# Meeting a greasy ridge ringed by charge: a minibinder against adenylyl-sulfate kinase

The surface to be covered here mixed two kinds of chemistry. Proline, alanine, leucine and methionine side chains offered a nonpolar ridge, while arginines, lysine and glutamates stood close by. A binder had to bury the first without leaving the second poorly matched. The target was bacterial adenylyl-sulfate kinase, which phosphorylates adenylyl sulfate during sulfate assimilation. All structures and all claims about binding below came from a model's predictions; none was measured at the bench.

Target sequence: MPETRISVAQREQLNGHRAFALWLTGLSASGKTTLARMLEAELLERKKRCYVLDGDRVRKGLNADLGFSPPDRAENIRRAGEVAKLMVEAGLIVIGAFITPYISLRSMVRSLFPADSFYEIFLDCPLEICEKRDPNGLYRKAREGSIESFTGISAPYEPPLKPDLRLQTSKKSPKECVDMLLDFVLARCSQS

Starting minibinder sequence: QRRLSPEERREREELRRAIERAIDQTLEDPELSRRLRRLLENPEDSSEEDAEDILEELKKSPKNRRILAYFMMFLSYVPKEYERLFLQ

Predicted structure:
């Protein structure tokens, strides 16, 4: 069967930048959505083709059929990874904002991409600071027992051992963190 | 060293059953199916090499990606020696 697809390289040439995935991992309230949206705005300003793939939005449409059982949590991430793969193949810089609490699942998502097309970004915010922020009251509900298997409270979060970039969102302002993230991205989106 | 809590054991069993169903539905390799089932029955007794071999075989076909995801999460409920398979 002949190969008739437009290649990623052809799409990158059209767009004037490389395409790849940024996978933001961290606890709830560590700043994933905030930084993803700030980065998207900065990249748009610089005429980069990008898209934020957000875990909550994915569960409201593509993954609306999934619950929170262990197999459903794995399937949620598998589907999100496959969508991100397609978006990168379409020439986009994809910004994935998913807790993805297990090293194994982040490794599974990574395995969907060629080398140098996937970067793991760790939003390093200690649990107690995330709980203090608690912007949606989810930590309070988890502590009260209203939410089961809540990452960091009644389910584990396994920090990346070798992230491509670590952002200490408890110690740096959102502006400082997005500037670090932007520098990281711009260094990698340049065609050489 | 850490023993699984009752909830973790229940969650691992849920994953094991999901993998068994997915093998029946989608896996077309009898040898790979048998090796995977053997690991699932005695995960603490299996070597890092056995798990790595199964992962590499599953990665060869996109048809196996659901099983791959379930299996990789299942390994999170086994002694931490498997975690080194996920480091690059």
């Amino acid at each position: 069967m002949p190969e008739t697809r437009i290649s990623v390289a052809q799409r990158e040439q059209l767009n004037g930048h490389r395409a790849f995935a940024l996978w933001l991992t961290g606890l709830s309230a560590s700043g994933k959505t905030t930084l993803a949206r700030m980065l998207e705005a900065e990249l748009l300003e610089r005429k980069k083709r990008c898209y934020v793939l957000d875990g909550d939005r994915v569960r409201k449409g593509l993954n609306a059929d999934l619950g929170f059982s262990p197999p459903d949590r794995a399937e949620n991430i598998r589907r999100a990874g496959e969508v991100a793969k397609l978006m990168v193949e379409a020439g986009l810089i994809v910004i994935g904002a998913f807790i993805t609490p297990y090293i194994s699942l982040r490794s599974m998502v990574r395995s969907l991409f060629p080398a140098d097309s996937f970067y793991e970004i760790f939003l390093d915010c200690p649990l107690e600071i995330c709980e203090k922020r608690d912007p949606n009251g989810l930590y309070r509900k988890a502590r009260e027992g209203s939410i089961e298997s809540f990452t960091g409270i009644s389910a584990p979060y396994e920090p990346p051992l070798k992230p491509d970039l670590r952002l200490q969102t408890s110690k740096k302002s959102p502006k400082e963190c997005v500037d670090m993230l932007l520098d990281f991205v711009l260094a990698r989106c340049s065609q050489s | 060293q850490r023993r699984l809590s009752p909830e973790e054991r229940r969650e691992r069993e849920e994953l094991r059953r999901a993998i068994e169903r997915a093998i029946d539905q989608t896996l077309e390799d009898p040898e790979l199916s048998r090796r995977l089932r053997r690991l699932l029955e005695n995960p603490e007794d299996s070597s890092e090499e056995d798990a790595e071999d199964i992962l590499e075989e599953l990665k060869k076909s996109p048809k196996n990606r659901r099983i791959l995801a379930y299996f990789m999460m299942f390994l999170s409920y086994v002694p931490k020696e498997y975690e080194r398979l996920f480091l690059q």

The starting binder used helices 1 and 4 for most contacts, with help from helix 5. Helix 1 lay along the target's Pro70 and Pro71. Helix 4 ran past target residues Arg78, Glu82, Ser104 and Met108. This design was the first template.

## 1. E14Q

Glu14, on binder helix 1, rested against the target's Pro70. The edit removed its negative charge but kept its approximate size. Predicted binding was essentially unchanged, and the template stayed as it was. Gln14 touched Pro71 instead, while the binder's Ser76 lost its packing against Tyr102. The charge at position 14 probably mattered little, since its modelled contact was with a nonpolar proline.

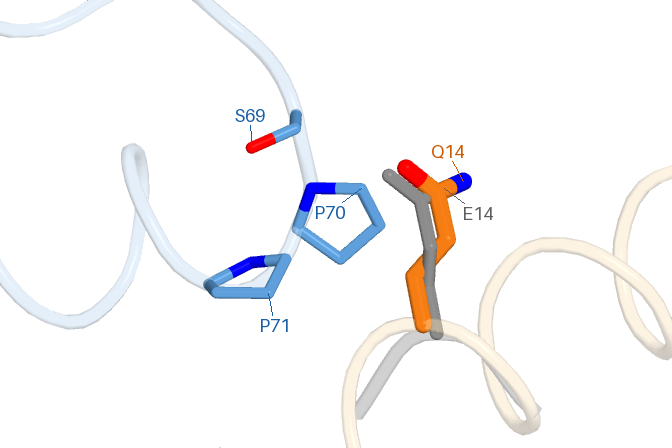
Close-up of E14Q near target residues Ser69, Pro70 and Pro71, with the old side chain gray, the new one orange and the target blue. Each close-up shows one of several predicted models, with close polar atoms joined by dashes; the description keeps to bonds found in a majority of the models.

## 2. R66N/M73Q

Both edits fell on binder helix 4. Arg66 lay against the target's Glu75 and Arg78; Met73 filled a patch formed by Pro70, Arg73, Ala74, Tyr102 and Leu105. The candidate was predicted to bind much more weakly, so the template was retained. The model gave no reliable placement for either new side chain. Putting polar glutamine into Met73's largely nonpolar surroundings may have contributed, but the two effects could not be separated.

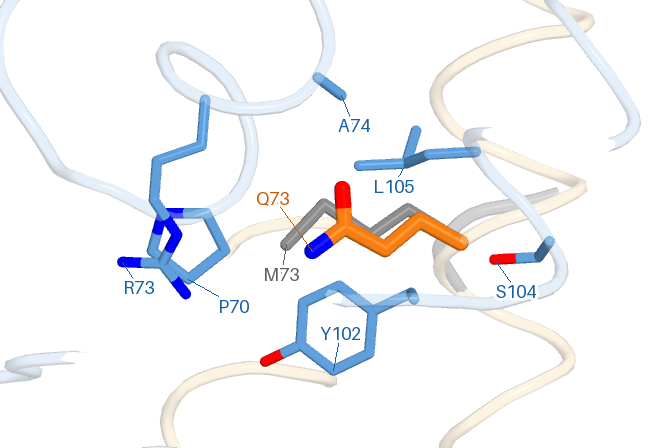
Close-up of M73Q with target residues Pro70, Arg73, Ala74, Tyr102, Ser104 and Leu105.

## 3. S76W/F86T

Ser76, on helix 4, touched the target's Tyr102 and hydrogen-bonded to Ser104. Phe86, on helix 5, covered Ile103, Ser104 and Ser107. With both replaced, predicted binding became much weaker, and neither edit was kept. No trustworthy interface was available to show what the new residues did. Tryptophan's bulk at a small serine's position and the loss of an aromatic ring at 86 were both plausible causes.

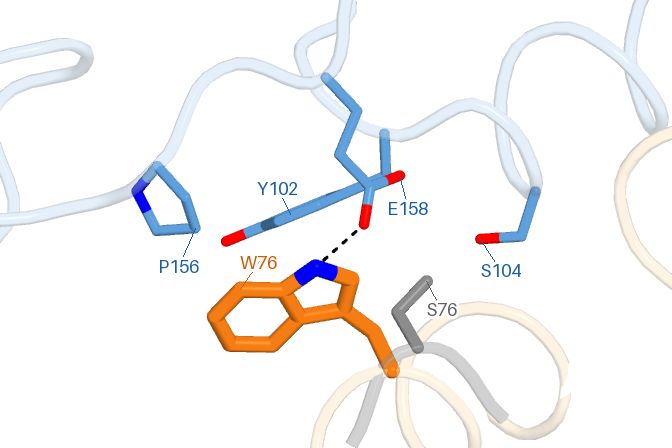
Close-up of S76W with target residues Tyr102, Ser104, Pro156 and Glu158.

## 4. R65I/F86L

Arg65, on helix 4, formed a salt bridge with the target's Glu82 and also lay against Leu112. Phe86 again covered Ile103, Ser104 and Ser107. This pair, too, was predicted to bind far more weakly, leaving the template in place. The new contacts could not be read with confidence. Isoleucine cannot form the salt bridge that arginine made, a likely cost, though F86L changed at the same time.

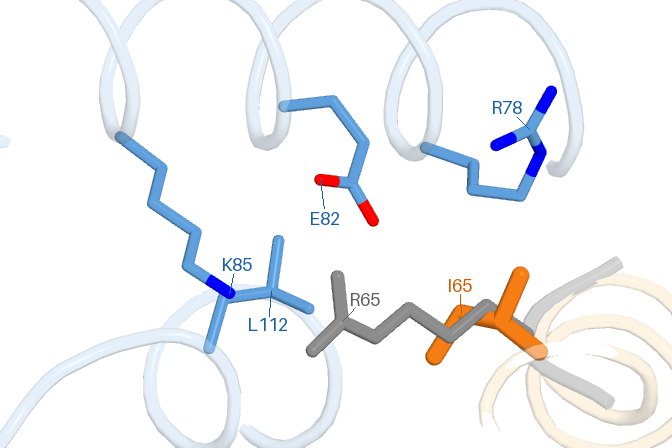
Close-up of R65I with target residues Arg78, Glu82, Lys85 and Leu112.

## 5. S76E

This edit returned to Ser76, the helix 4 residue beside the target's Tyr102 and Ser104, and replaced it with a longer, negatively charged side chain. Predicted binding was stronger, and S76E entered the template. Glu76 hydrogen-bonded to both the backbone and side chain of Ser104 while still touching Tyr102. Its greater reach probably helped, even though it sat near the like-charged Glu158. Hydrogen bonds from the binder's Glu11 to Ser149 and Tyr77 to Tyr102 disappeared.

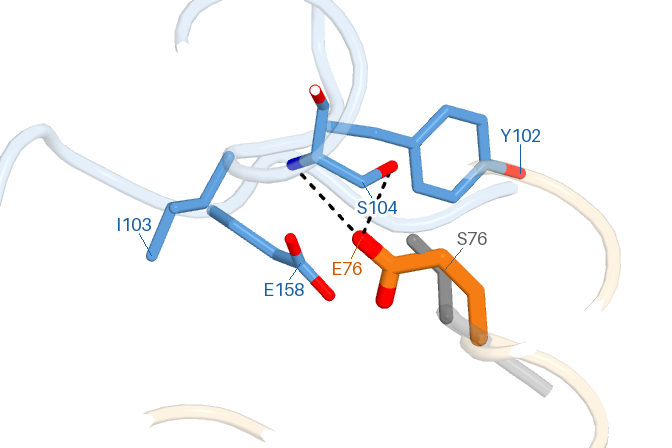
Close-up of S76E with target residues Tyr102, Ile103, Ser104 and Glu158.

## 6. A18I/E83M

Ala18, on helix 1, lay against the target's Pro71, and Glu83, on helix 5, touched Leu161. The double edit made both side chains more hydrophobic and enlarged position 18. Predicted binding was much weaker, so the template kept Ala18 and Glu83. Neither replacement was confidently placed. Isoleucine may have been too large for the position beside Pro71, but E83M could also have been responsible.

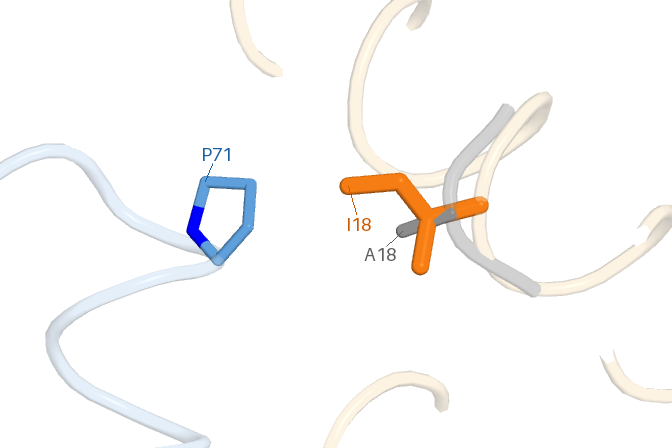
Close-up of A18I with target residue Pro71.

## 7. E11Q/R65D

Glu11, on helix 1, touched the target's Pro70 and paired with Arg73. Arg65 formed its salt bridge with Glu82, despite Lys85 nearby. The candidate was predicted to bind much more weakly and was set aside. Gln11 kept the Pro70 contact and hydrogen-bonded to Ser149, but the Arg73 salt bridge was gone. Asp65 faced Glu82 with a matching negative charge. Losing two charge pairs offered a reasonable explanation, without dividing the blame.

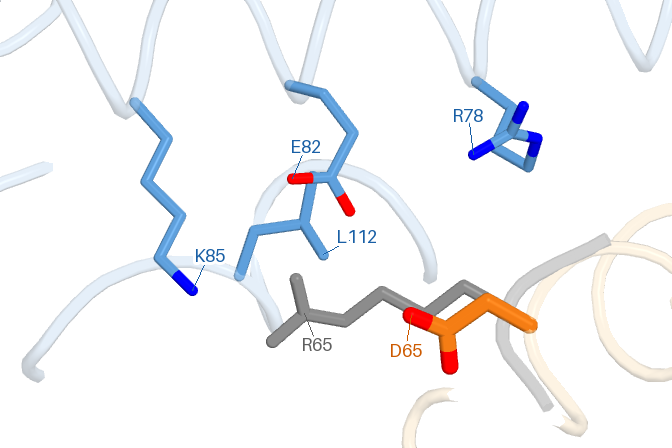
Close-up of R65D with target residues Arg78, Glu82, Lys85 and Leu112.

## 8. E11L/M72L

Here the salt-bridging Glu11 was edited together with Met72, a helix 4 residue lying against the target's Ser104, Ser107 and Met108. Predicted binding fell sharply, and the template did not change. Leu11 still rested on Pro70 but could not pair with Arg73. Leu72 retained Ser104 and Met108 while losing Ser107. The missing salt bridge was a likely contributor, although the binder's Glu76 also lost its contact with Ser104 and its hydrogen bond to that residue's backbone.

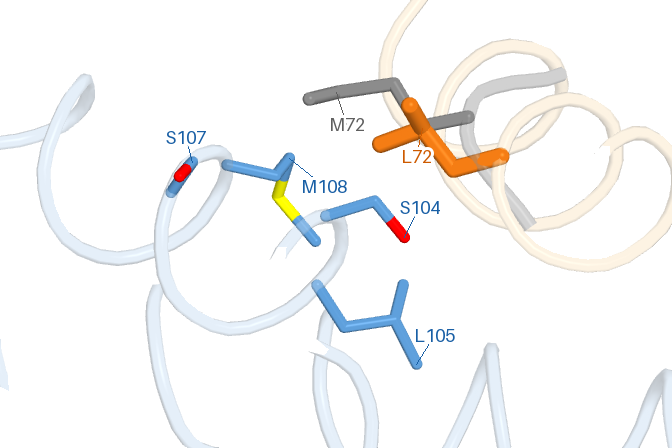
Close-up of M72L with target residues Ser104, Leu105, Ser107 and Met108.

## 9. M72R

Met72 was edited alone, exchanging its nonpolar side chain for a positively charged one. The original touched the target's Ser104, Ser107 and Met108. Predicted binding was much weaker, and Met72 remained. The model did not settle on a dependable interface for Arg72. With no second edit to share the blame, the result suggested that a long, charged side chain was poorly suited to the place methionine had occupied.

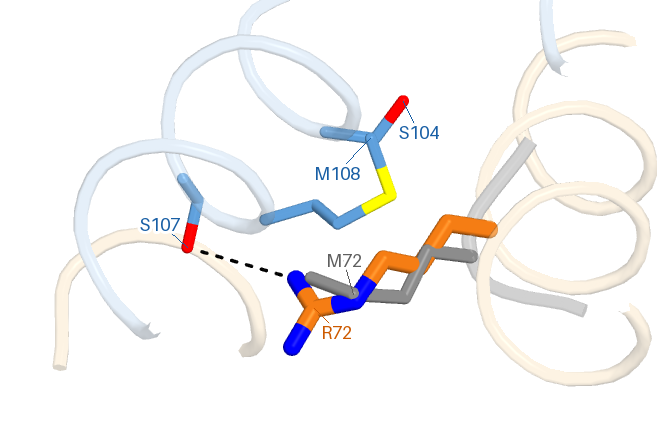
Close-up of M72R with target residues Ser104, Ser107 and Met108.

## 10. M72T/Y77D

Met72 covered the same three target residues, while Tyr77, also on helix 4, made only marginal contact with Pro70, Arg73 and Tyr102. Together the edits gave much weaker predicted binding, so both originals stayed. Thr72 reached only Ser104, also hydrogen-bonding to it through the binder's backbone. Asp77 held no lasting contact. Threonine's smaller side chain probably left Ser107 and Met108 less well covered, but Y77D remained a possible cause.

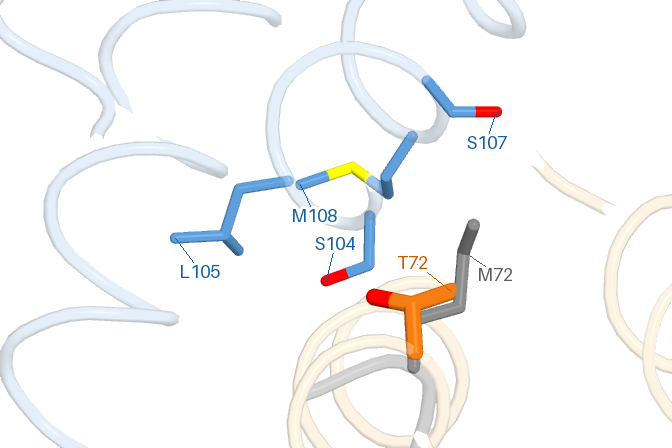
Close-up of M72T with target residues Ser104, Leu105, Ser107 and Met108.

## 11. L15V/E83R

Leu15, on helix 1, spanned the target's Pro70 and Pro71; Glu83, on helix 5, touched Leu161. The candidate's predicted binding was much weaker, and the template was left alone. Val15 kept Pro70 but lost Pro71, consistent with its smaller size. Arg83 had no stable contact. The binder's Glu11 also lost its salt bridge with Arg73, so the damage extended beyond the edited positions.

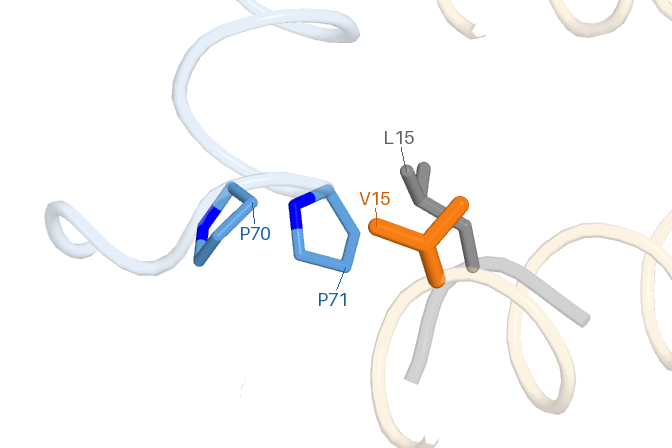
Close-up of L15V with target residues Pro70 and Pro71.

## 12. L15A/Q88K

Leu15's contacts with the two prolines were tested again, now alongside Gln88, a loop residue that only grazed the target's Arg110. Predicted binding was again much weaker, and neither edit was adopted. Ala15 made only slight contact with Pro71, and Lys88 made no stable one. Alanine was probably too small to replace leucine's nonpolar coverage, though Q88K was not tested separately.

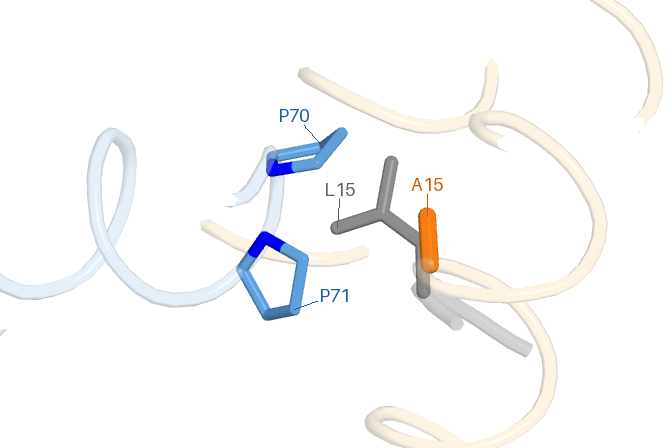
Close-up of L15A with target residues Pro70 and Pro71.

## 13. L15V/R66N

This pair joined the valine edit at position 15 with asparagine at 66. Leu15 covered the target's Pro70 and Pro71, while Arg66 lay against Glu75. Predicted binding was much weaker, leaving the template intact. Val15 again touched only Pro70, and Asn66 met Arg78 rather than Glu75. Reduced proline coverage was a plausible factor, alongside the loss of Arg66's positive charge near Glu75.

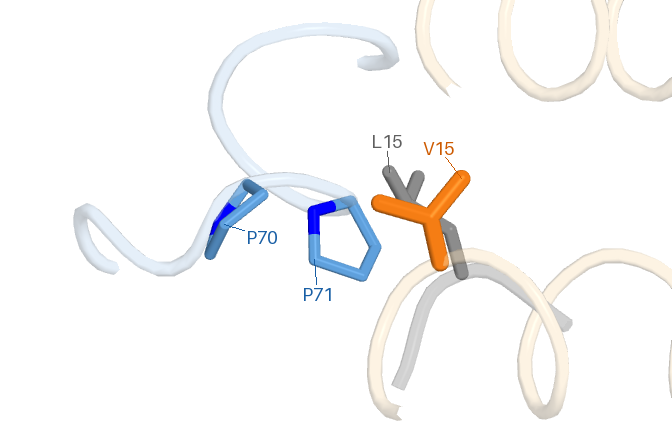
Close-up of L15V with target residues Pro70 and Pro71.

## 14. E14D/E76D

Both edits shortened a glutamate while preserving its charge. Glu14 touched the target's Pro71; Glu76 contacted Tyr102 and hydrogen-bonded to Ser104's backbone and side chain. Predicted binding was weaker, and the template kept both glutamates. Asp14 still met Pro71. Asp76 retained one hydrogen bond to Ser104 but lost the one to its backbone, probably because its side chain was shorter.

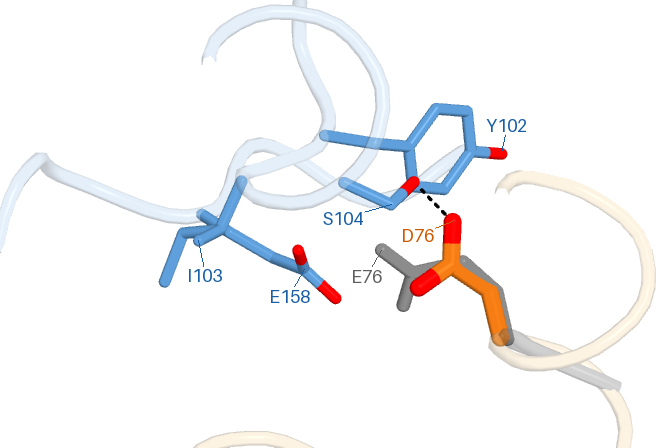
Close-up of E76D with target residues Tyr102, Ile103, Ser104 and Glu158.

## 15. M73L/F86L

Met73 lay among the target's Pro70, Ala74, Tyr102 and Leu105. Phe86 touched Ile103 and Ser104, and its backbone hydrogen-bonded to Ser107. Predicted binding was stronger with leucine at both positions, and both edits joined the template. Leu73 lost Ala74 but kept its other contacts; Leu86 kept Ser104 and the backbone hydrogen bond. The shorter contact list did not explain the gain, nor could it be assigned to either edit.

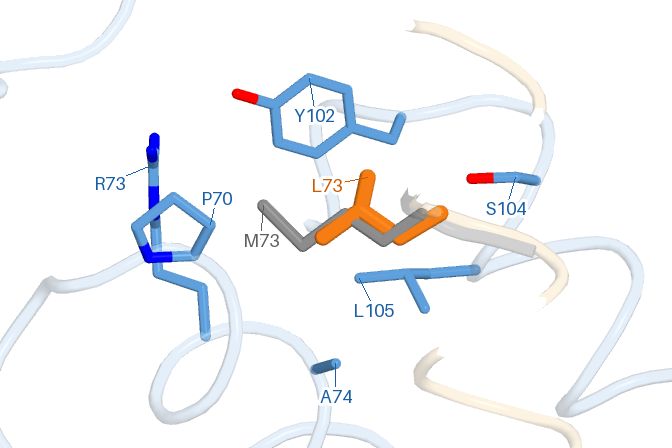
Close-up of M73L with target residues Pro70, Arg73, Ala74, Tyr102, Ser104 and Leu105.

## 16. M72L

The edit at Met72, beside the target's Ser104, Ser107 and Met108, was now made alone. Predicted binding was about level with the template, which kept methionine. Leu72 gained Leu105 and lost Ser107, while still touching Ser104 and Met108. Both side chains are nonpolar and similar in size, a likely reason for the near-equivalence.

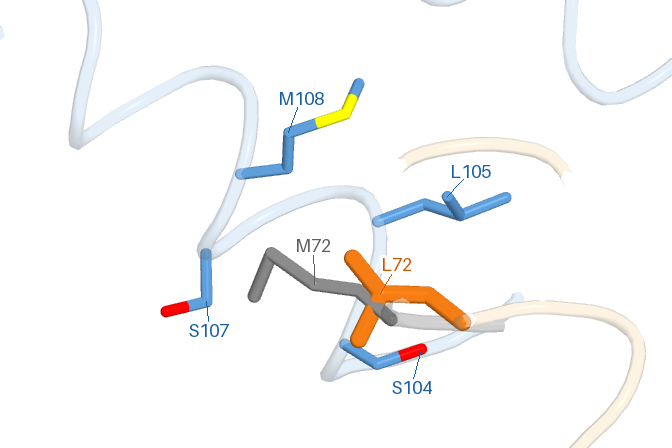
Close-up of M72L with target residues Ser104, Leu105, Ser107 and Met108.

## The final design

The best design was the candidate from trial 15, carrying S76E/M73L/F86L relative to the start. Its predicted binding was much stronger than the starting design's.

Final minibinder sequence: QRRLSPEERREREELRRAIERAIDQTLEDPELSRRLRRLLENPEDSSEEDAEDILEELKKSPKNRRILAYFMLFLEYVPKEYERLLLQ

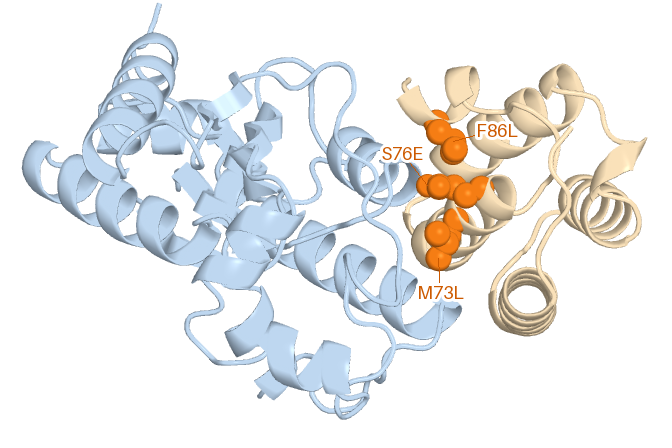
The whole final complex, with the target pale blue, the binder pale orange and the side chains that differ from the start shown as orange spheres.

## What this target wants from a binder

The predictions favored a nonpolar core flanked by matched charges. At binder position 15, leucine covered the target's Pro70 and Pro71; valine and alanine covered less and appeared only in much weaker candidates, always with another edit. Position 72 favored methionine or leucine against Ser104 and Met108. Arginine there was clearly unfavorable, and threonine was doubtful because it came with Y77D. Leucines at 73 and 86 were favored as a pair, their separate effects unknown.

Position 76 favored glutamate, whose side chain could hydrogen-bond to Ser104. Aspartate looked less suitable, though E14D accompanied it. The predictions also favored keeping Glu11 opposite Arg73 and Arg65 opposite Glu82. Every replacement at these two sites came with a second edit, but M72L alone was neutral and F86L later appeared in a stronger candidate, which cast more suspicion on E11L and R65I. That inference crossed slightly different templates.

Position 14 tolerated glutamine. Ala18 and Arg66 were best left alone for now, since their edits were never isolated. The main things to avoid were a positive charge at 72, lost coverage of the prolines, and like charge facing Glu82.